# A nanobody against an NTF2 family protein

Our starting design is a nanobody that sits against the N-terminal segment and adjoining helix of a nuclear transport factor 2 (NTF2) family protein from Priestia megaterium.

Target sequence: MNYLPLSIGGFFQFANDNNYKNFMGVFTKDAYVFDEKKKIKGIEAIEKWSENAIFNPNVKFKIKNYTEQGDRITVTVEVDGDFDKTDLPSPLLIDHRFKLRSGKIEELICSETKHITS

Starting nanobody: QVQLQESGGGLVAAGGSLRLSCAASGNSLKLYNIGWYRQAPGKERELVASILFFDMTNYADSVKGRFTISRDNAKNTVYLAMASLKPEDTAVYYCAAQELDVDNDDVNNEANYDYWGQGTQVTVSS

Folding the sequences together gives this model.
């Protein structure tokens, strides 16, 4: 069986369920997120980032595929939510590249997935 | 703590179908990984199918394509739909639950399943 680690599955599932407490539980204390050219380091900063990037705009994720390369797992998700979609691809696909430490997320890099849209 | 109760077992002819149910009480299954195990007489208990708390599923090779595990959180129930049954599928089927631990990815290890039902007998006649 090929499974996503539980912390990675939890990242998306807890976000979709608005489960704020368990969402933060998927990260290490010193975790780092890189999103929109901004480095977000530590649990307090990541919590604020998640409020602004995920929970306040009611973002929902649908996992499309994932690949493993070395010690990293890249998950491609379809993203929808309460944000301005003018000039965005449809569907909007975002790559989330994870590195884990001891089963929790140590590093997350978000980037827009290349694809051909109509 | 959660209590599990299986139902839906019985006698069925080869090629037939059954749907097992695992109803939970005492706690929501939403933050649990759930497995269906089976034990034939004289054999070790084996994992048949599992569903993780984020709905990713796994199947033993011997049942892949014939069995489907699913979850209904509104009914706090997990199902095992069994089709194309063979005499080799004859066993006591157990529902088991593992409380979520996000940093323990050994999810198919029987030892990590702390909550078990009493089992339901499935007998497939030739």

Numbering is sequential along each chain, with no antibody scheme. The structures and effects we discuss come from a structural model: they are plausible predictions, untested by experiment.

From CDR2, Phe53 lies against target Leu6, Gly10, Gln13 and Phe14, and Phe54 against target Leu4, Leu6, Gly9 and Gln13. Leu31 in CDR1 meets target Phe14, while CDR3 runs past target Tyr3, Leu6, Ser7 and Lys104. Each design adds substitutions to the best nanobody so far, which we call the parent sequence.

## The helix face

We begin with Lys30Glu/Phe53Tyr, in CDR1 and CDR2, which comes out far behind in the prediction. The model cannot place it reliably. Lys30 grazes target Asp17, which glutamate might repel, and tyrosine's hydroxyl might crowd the helix.

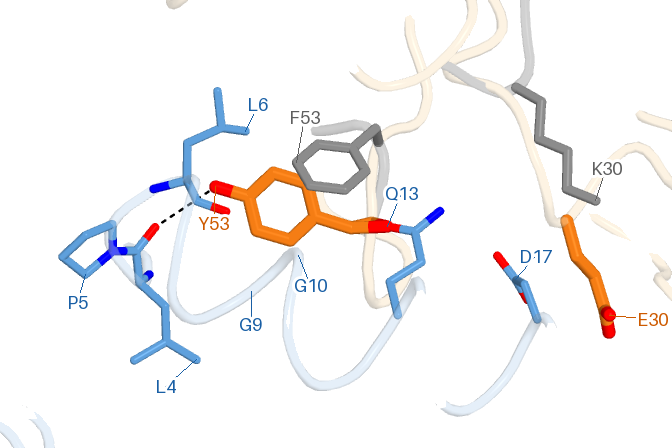
Phe53Tyr and Lys30Glu near target Leu6, Gly10, Gln13 and Asp17, with old side chains gray, new ones orange and target residues blue. Throughout, dashed lines are the polar contacts of just the one model drawn; the description keeps to bonds found in a majority of the models.

Leu31Gly/Phe54Tyr is computed to be strongly unfavorable, again with an uncertain pose. Glycine removes the side chain that meets target Phe14, and tyrosine brings a polar group into a largely nonpolar site. Either could be responsible.

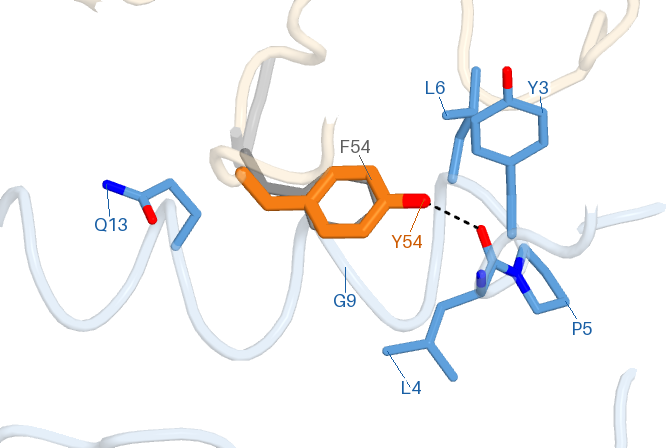
Phe54Tyr beside target Leu4, Leu6, Gly9 and Gln13.

Phe54His/Asp103Pro also falls far behind, with no dependable placement. Histidine is smaller and more polar than the ring it replaces, while proline may constrain CDR3 where it passes target Gly103 and Lys104.

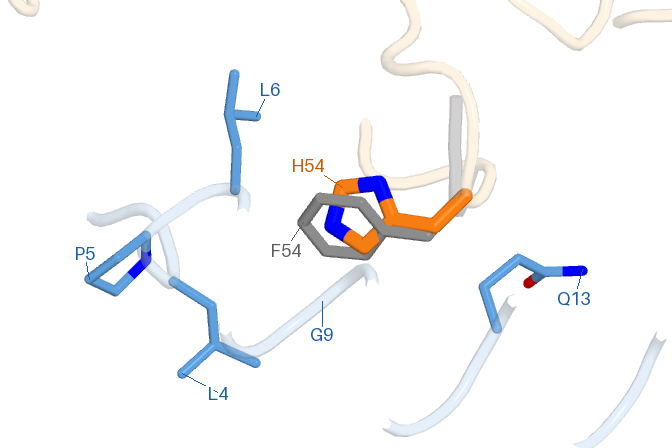
Phe54His, overlaid on the parent's pose, near target Leu4, Leu6, Gly9 and Gln13.

## The target's N-terminus

Asn108Leu, in CDR3, comes out about level with the parent sequence. Asparagine only brushes target Met1 and Tyr3. Leucine rests against that tyrosine, but binder Asn58 loses target Met1, perhaps cancelling the gain.

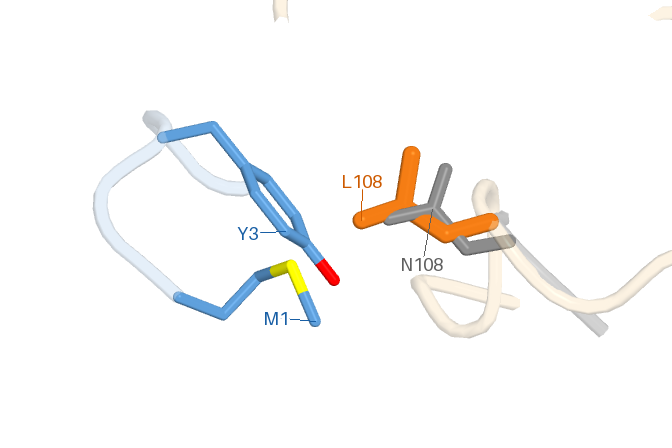
Asn108Leu beside target Met1 and Tyr3.

Val107Ile/Asn108Ile is computed to be unfavorable. Val107 touches target Tyr3 and Leu6, whereas isoleucine keeps only Tyr3, and Ile108 finds no lasting contact. Added hydrophobic bulk does not necessarily mean a closer fit.

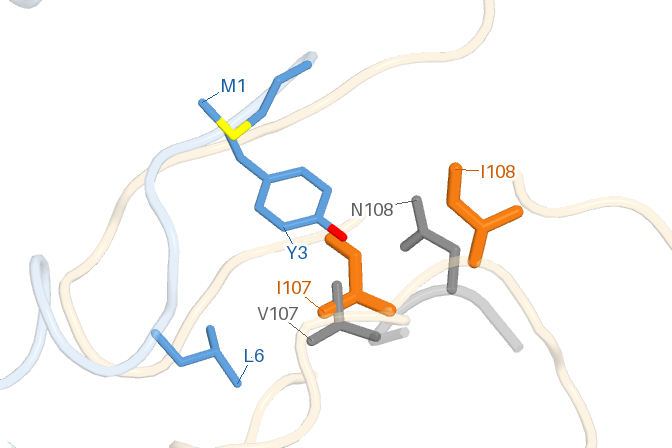
Val107Ile and Asn108Ile near target Met1, Tyr3 and Leu6.

## CDR3 and its CDR2 neighbors

With Thr57Ala/Leu100Tyr, the design comes out ahead in the prediction and becomes the parent sequence. Position 57, in CDR2, stays off the target. In CDR3, Tyr100 meets target Leu6 and Phe14 as leucine did, perhaps covering them better with its ring. Elsewhere, binder Asp103 now forms a salt bridge with target Lys104 and framework Leu47 reaches target Met1, although binder Asp105 leaves target Pro5. We cannot divide the credit between the substitutions.

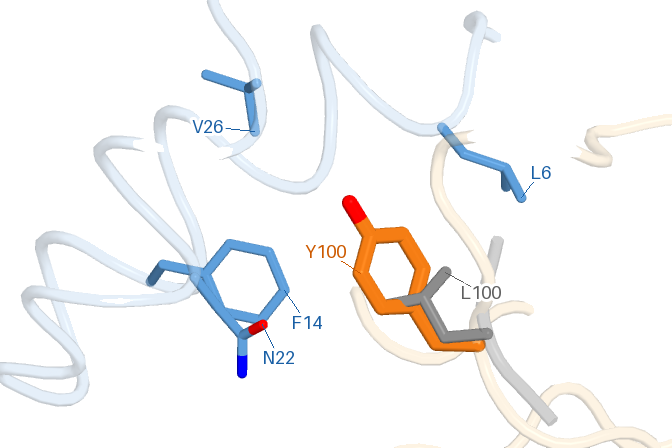
Leu100Tyr among target Leu6, Phe14, Asn22 and Val26.

Phe53Thr/Val107Phe is computed to be highly unfavorable, and its position on the target is unresolved. Threonine probably cannot cover the helix as Phe53 does, and phenylalanine may be too large where Val107 fits against target Tyr3 and Leu6.

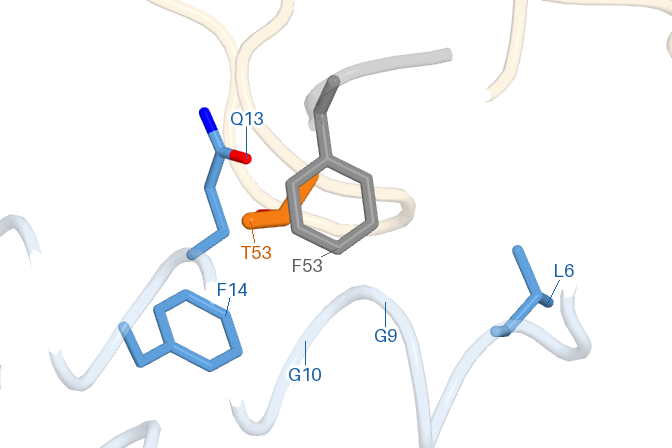
Phe53Thr facing target Leu6, Gly10, Gln13 and Phe14.

The CDR3 pair Glu99Lys/Val102Leu is computed to be favorable, and we carry both forward. Neither residue at 99 holds a contact. Val102 touches target Ser7 and Lys104, and the longer leucine also reaches target Leu6 and Val26, a plausible source of the gain. Binder Tyr100 trades target Leu6 for a hydrogen bond to target Asn22, while binder Leu31's contact and the Asp103 salt bridge lapse.

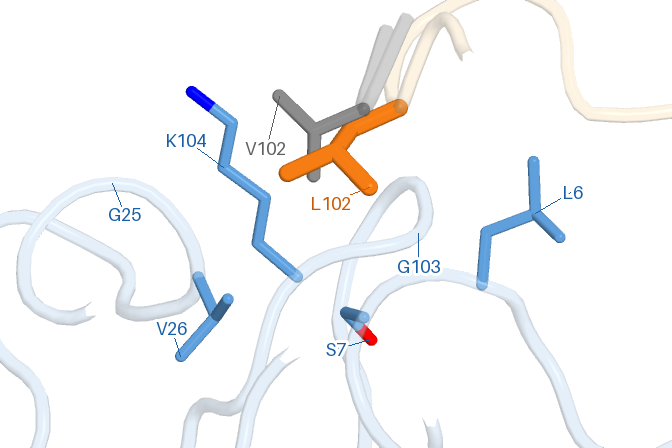
Val102Leu among target Leu6, Ser7, Val26 and Lys104.

Leu102Thr/Asp103Ala comes out behind in the prediction. The shorter, polar threonine keeps only target Lys104, and alanine gives up aspartate's faint contact with that lysine. This fits a preference for nonpolar reach at 102, though the pair does not isolate it.

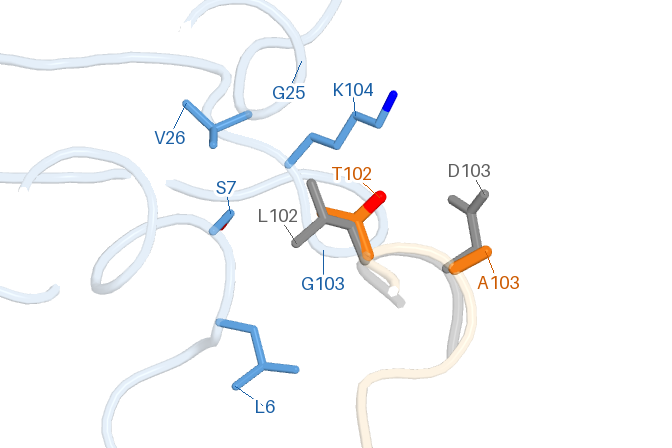
Leu102Thr and Asp103Ala near target Leu6, Ser7, Val26 and Lys104.

## Around target Leu6

In CDR2, Leu52Phe/Phe53Asn lands far behind, without a trustworthy pose. Phenylalanine may crowd target Tyr3, which Leu52 touches, and asparagine is probably a poor partner for target Leu6 and Phe14.

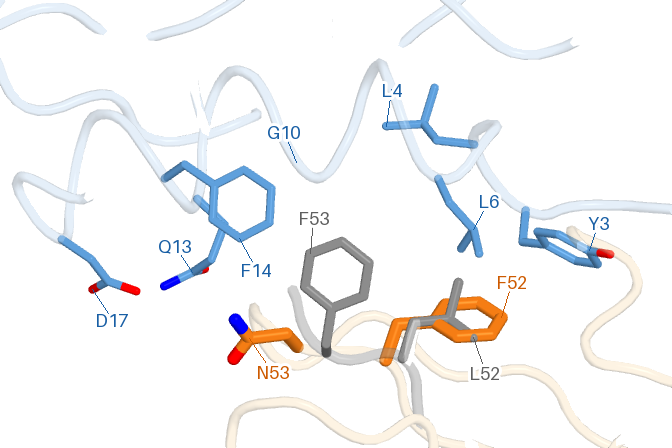
Leu52Phe and Phe53Asn, overlaid on the parent's pose, near target Tyr3, Leu6, Gly10 and Phe14.

Phe54Tyr/Leu102Val is computed to be strongly unfavorable. Tyr54 gains a hydrogen bond to the backbone of target Leu4, but both substituted positions lose target Leu6, and Val102 also loses target Val26. Binder Tyr100 and Val107 give up hydrogen bonds too. The new polar contact apparently cannot make up for these losses.

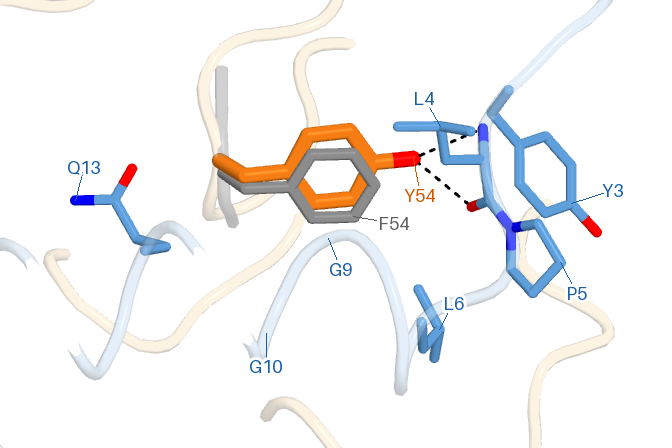
Phe54Tyr beside target Leu4, Leu6, Gly9 and Gln13.

The prediction puts Phe53Ala/Leu102Lys far behind and settles on no clear complex. Alanine removes the ring from the helix face, while lysine brings a positive charge toward target Leu6, Val26 and the like-charged Lys104. Both changes could hurt.

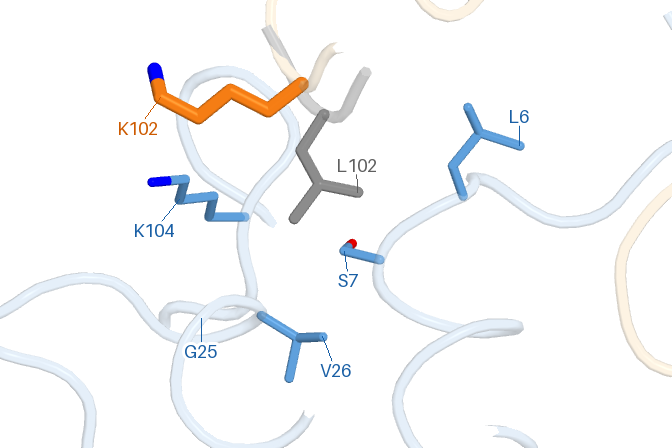
Leu102Lys, overlaid on the parent's pose, near target Leu6, Val26 and Lys104.

## Along CDR3 and the edge of the site

Tyr100Gln/Asn108Met is computed to be unfavorable. Glutamine still touches target Phe14 but lacks tyrosine's hydrogen bond to target Asn22. Met108 settles against target Met1 and Tyr3, yet binder Phe53 loses target Leu6, suggesting that the center of the interface loosens.

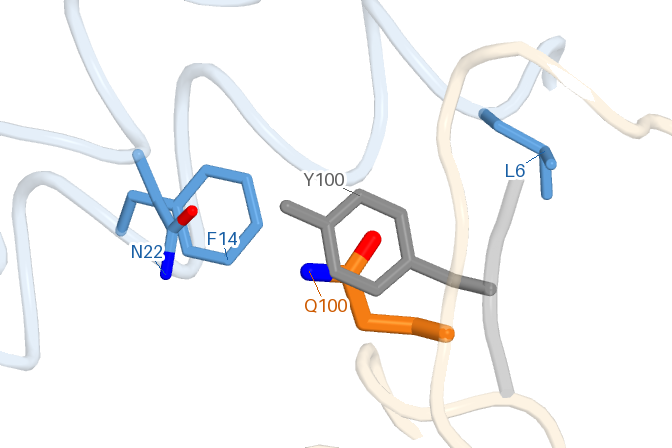
Tyr100Gln near target Leu6, Phe14 and Asn22.

Gln98Met, at the base of CDR3, comes out ahead in the prediction and joins the parent sequence. Neither side chain makes steady contact with the target. Binder Leu31 regains target Phe14, while binder Tyr100 loses its hydrogen bond and Leu102 leaves target Val26. These contacts do not explain the gain, which may reflect how the loop is supported.

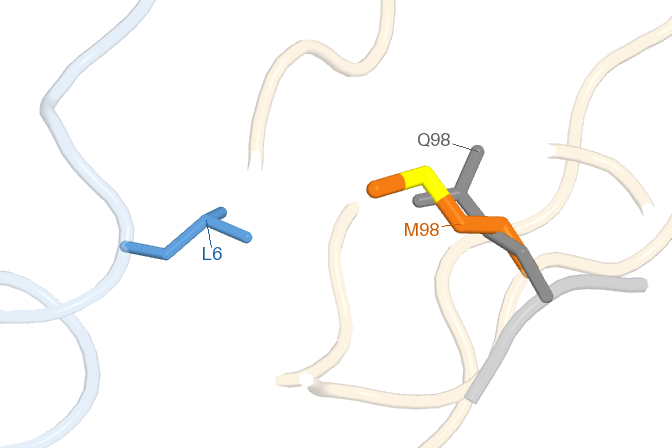
Gln98Met, with target Leu6.

Asp105Phe/Asp106Tyr is computed to be very unfavorable, leaving the pose in doubt. In the parent sequence, Asp105 touches target Leu6 and hydrogen-bonds to target Tyr3 through backbone, while Asp106 skims that tyrosine. Bulky rings may disrupt this stretch of CDR3.

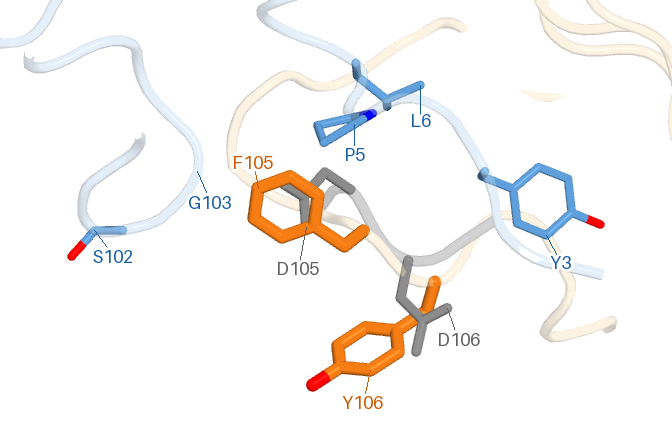
Asp105Phe and Asp106Tyr near target Tyr3, Pro5 and Leu6.

Tyr100Arg/Asp105Asn finishes far behind in the prediction. Arg100 still meets target Phe14, and Asn105 keeps aspartate's contacts, so the local contacts explain little. Elsewhere, binder Lys30 loses a salt bridge to target Asp17, and binder Leu31 and Leu102 lose target Phe14 and Lys104, respectively. The added positive charge may shift the loops.

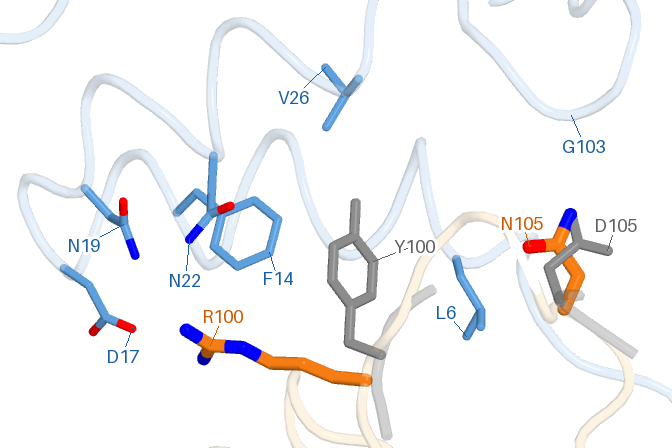
Tyr100Arg and Asp105Asn near target Leu6, Phe14, Asp17 and Asn22.

Tyr59Phe, in CDR2, makes essentially no difference to the prediction and is not kept. Both rings only graze target Met1, so the hydroxyl seems dispensable.

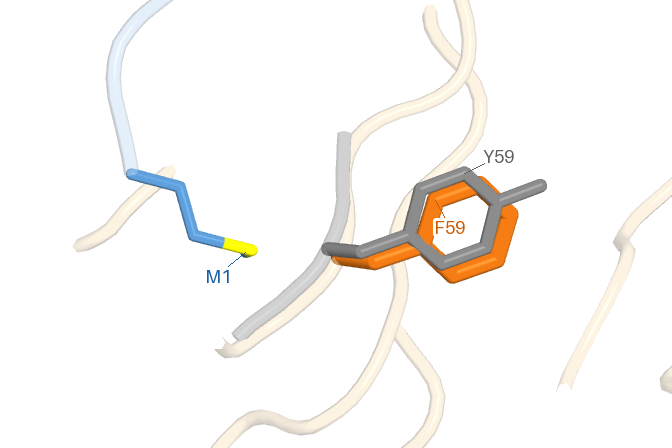
Tyr59Phe beside target Met1.

## What this target wants

The best design carries Thr57Ala/Gln98Met/Glu99Lys/Leu100Tyr/Val102Leu. It comes out far ahead of the start in the prediction, with a confidently modelled interface.

Final nanobody: QVQLQESGGGLVAAGGSLRLSCAASGNSLKLYNIGWYRQAPGKERELVASILFFDMANYADSVKGRFTISRDNAKNTVYLAMASLKPEDTAVYYCAAMKYDLDNDDVNNEANYDYWGQGTQVTVSS

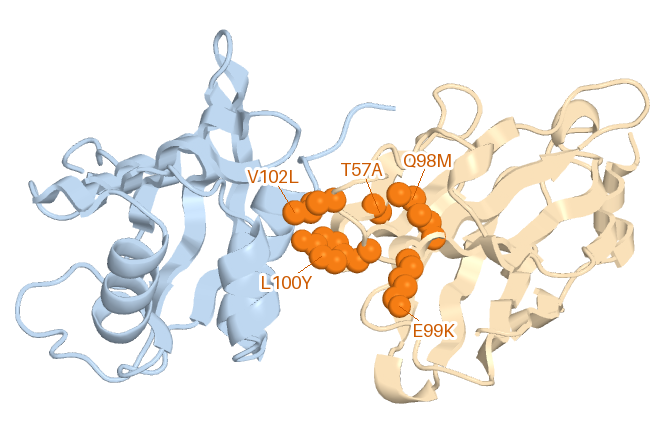
The whole final complex, with the target pale blue, the binder pale orange and side chains that differ from the start as orange spheres.

The predictions favor nonpolar coverage of target Leu6 and the neighboring helix. Binder Phe53 and Phe54 supply it, plausibly because flat rings can lie close over target Gly9 and Gly10. Every design replacing either falls far behind, though each also carries a second substitution.

In CDR3, the predictions favor an aromatic Tyr100 beside target Phe14, a leucine at 102 that reaches target Leu6, and a compact Val107. Binder Asp105 and Val107 hold target Tyr3 through backbone hydrogen bonds. At the rim, binder Lys30 pairs with target Asp17, and binder Leu31 touches target Phe14. Met98 helps without direct contact, while binder positions 59 and 108 tolerate phenylalanine and leucine, respectively, without gain.

With the same caution about paired substitutions, the predictions argue against polar or smaller replacements at binder positions 53, 54 and 102, glutamine or arginine at 100, and extra bulk at 105 to 107.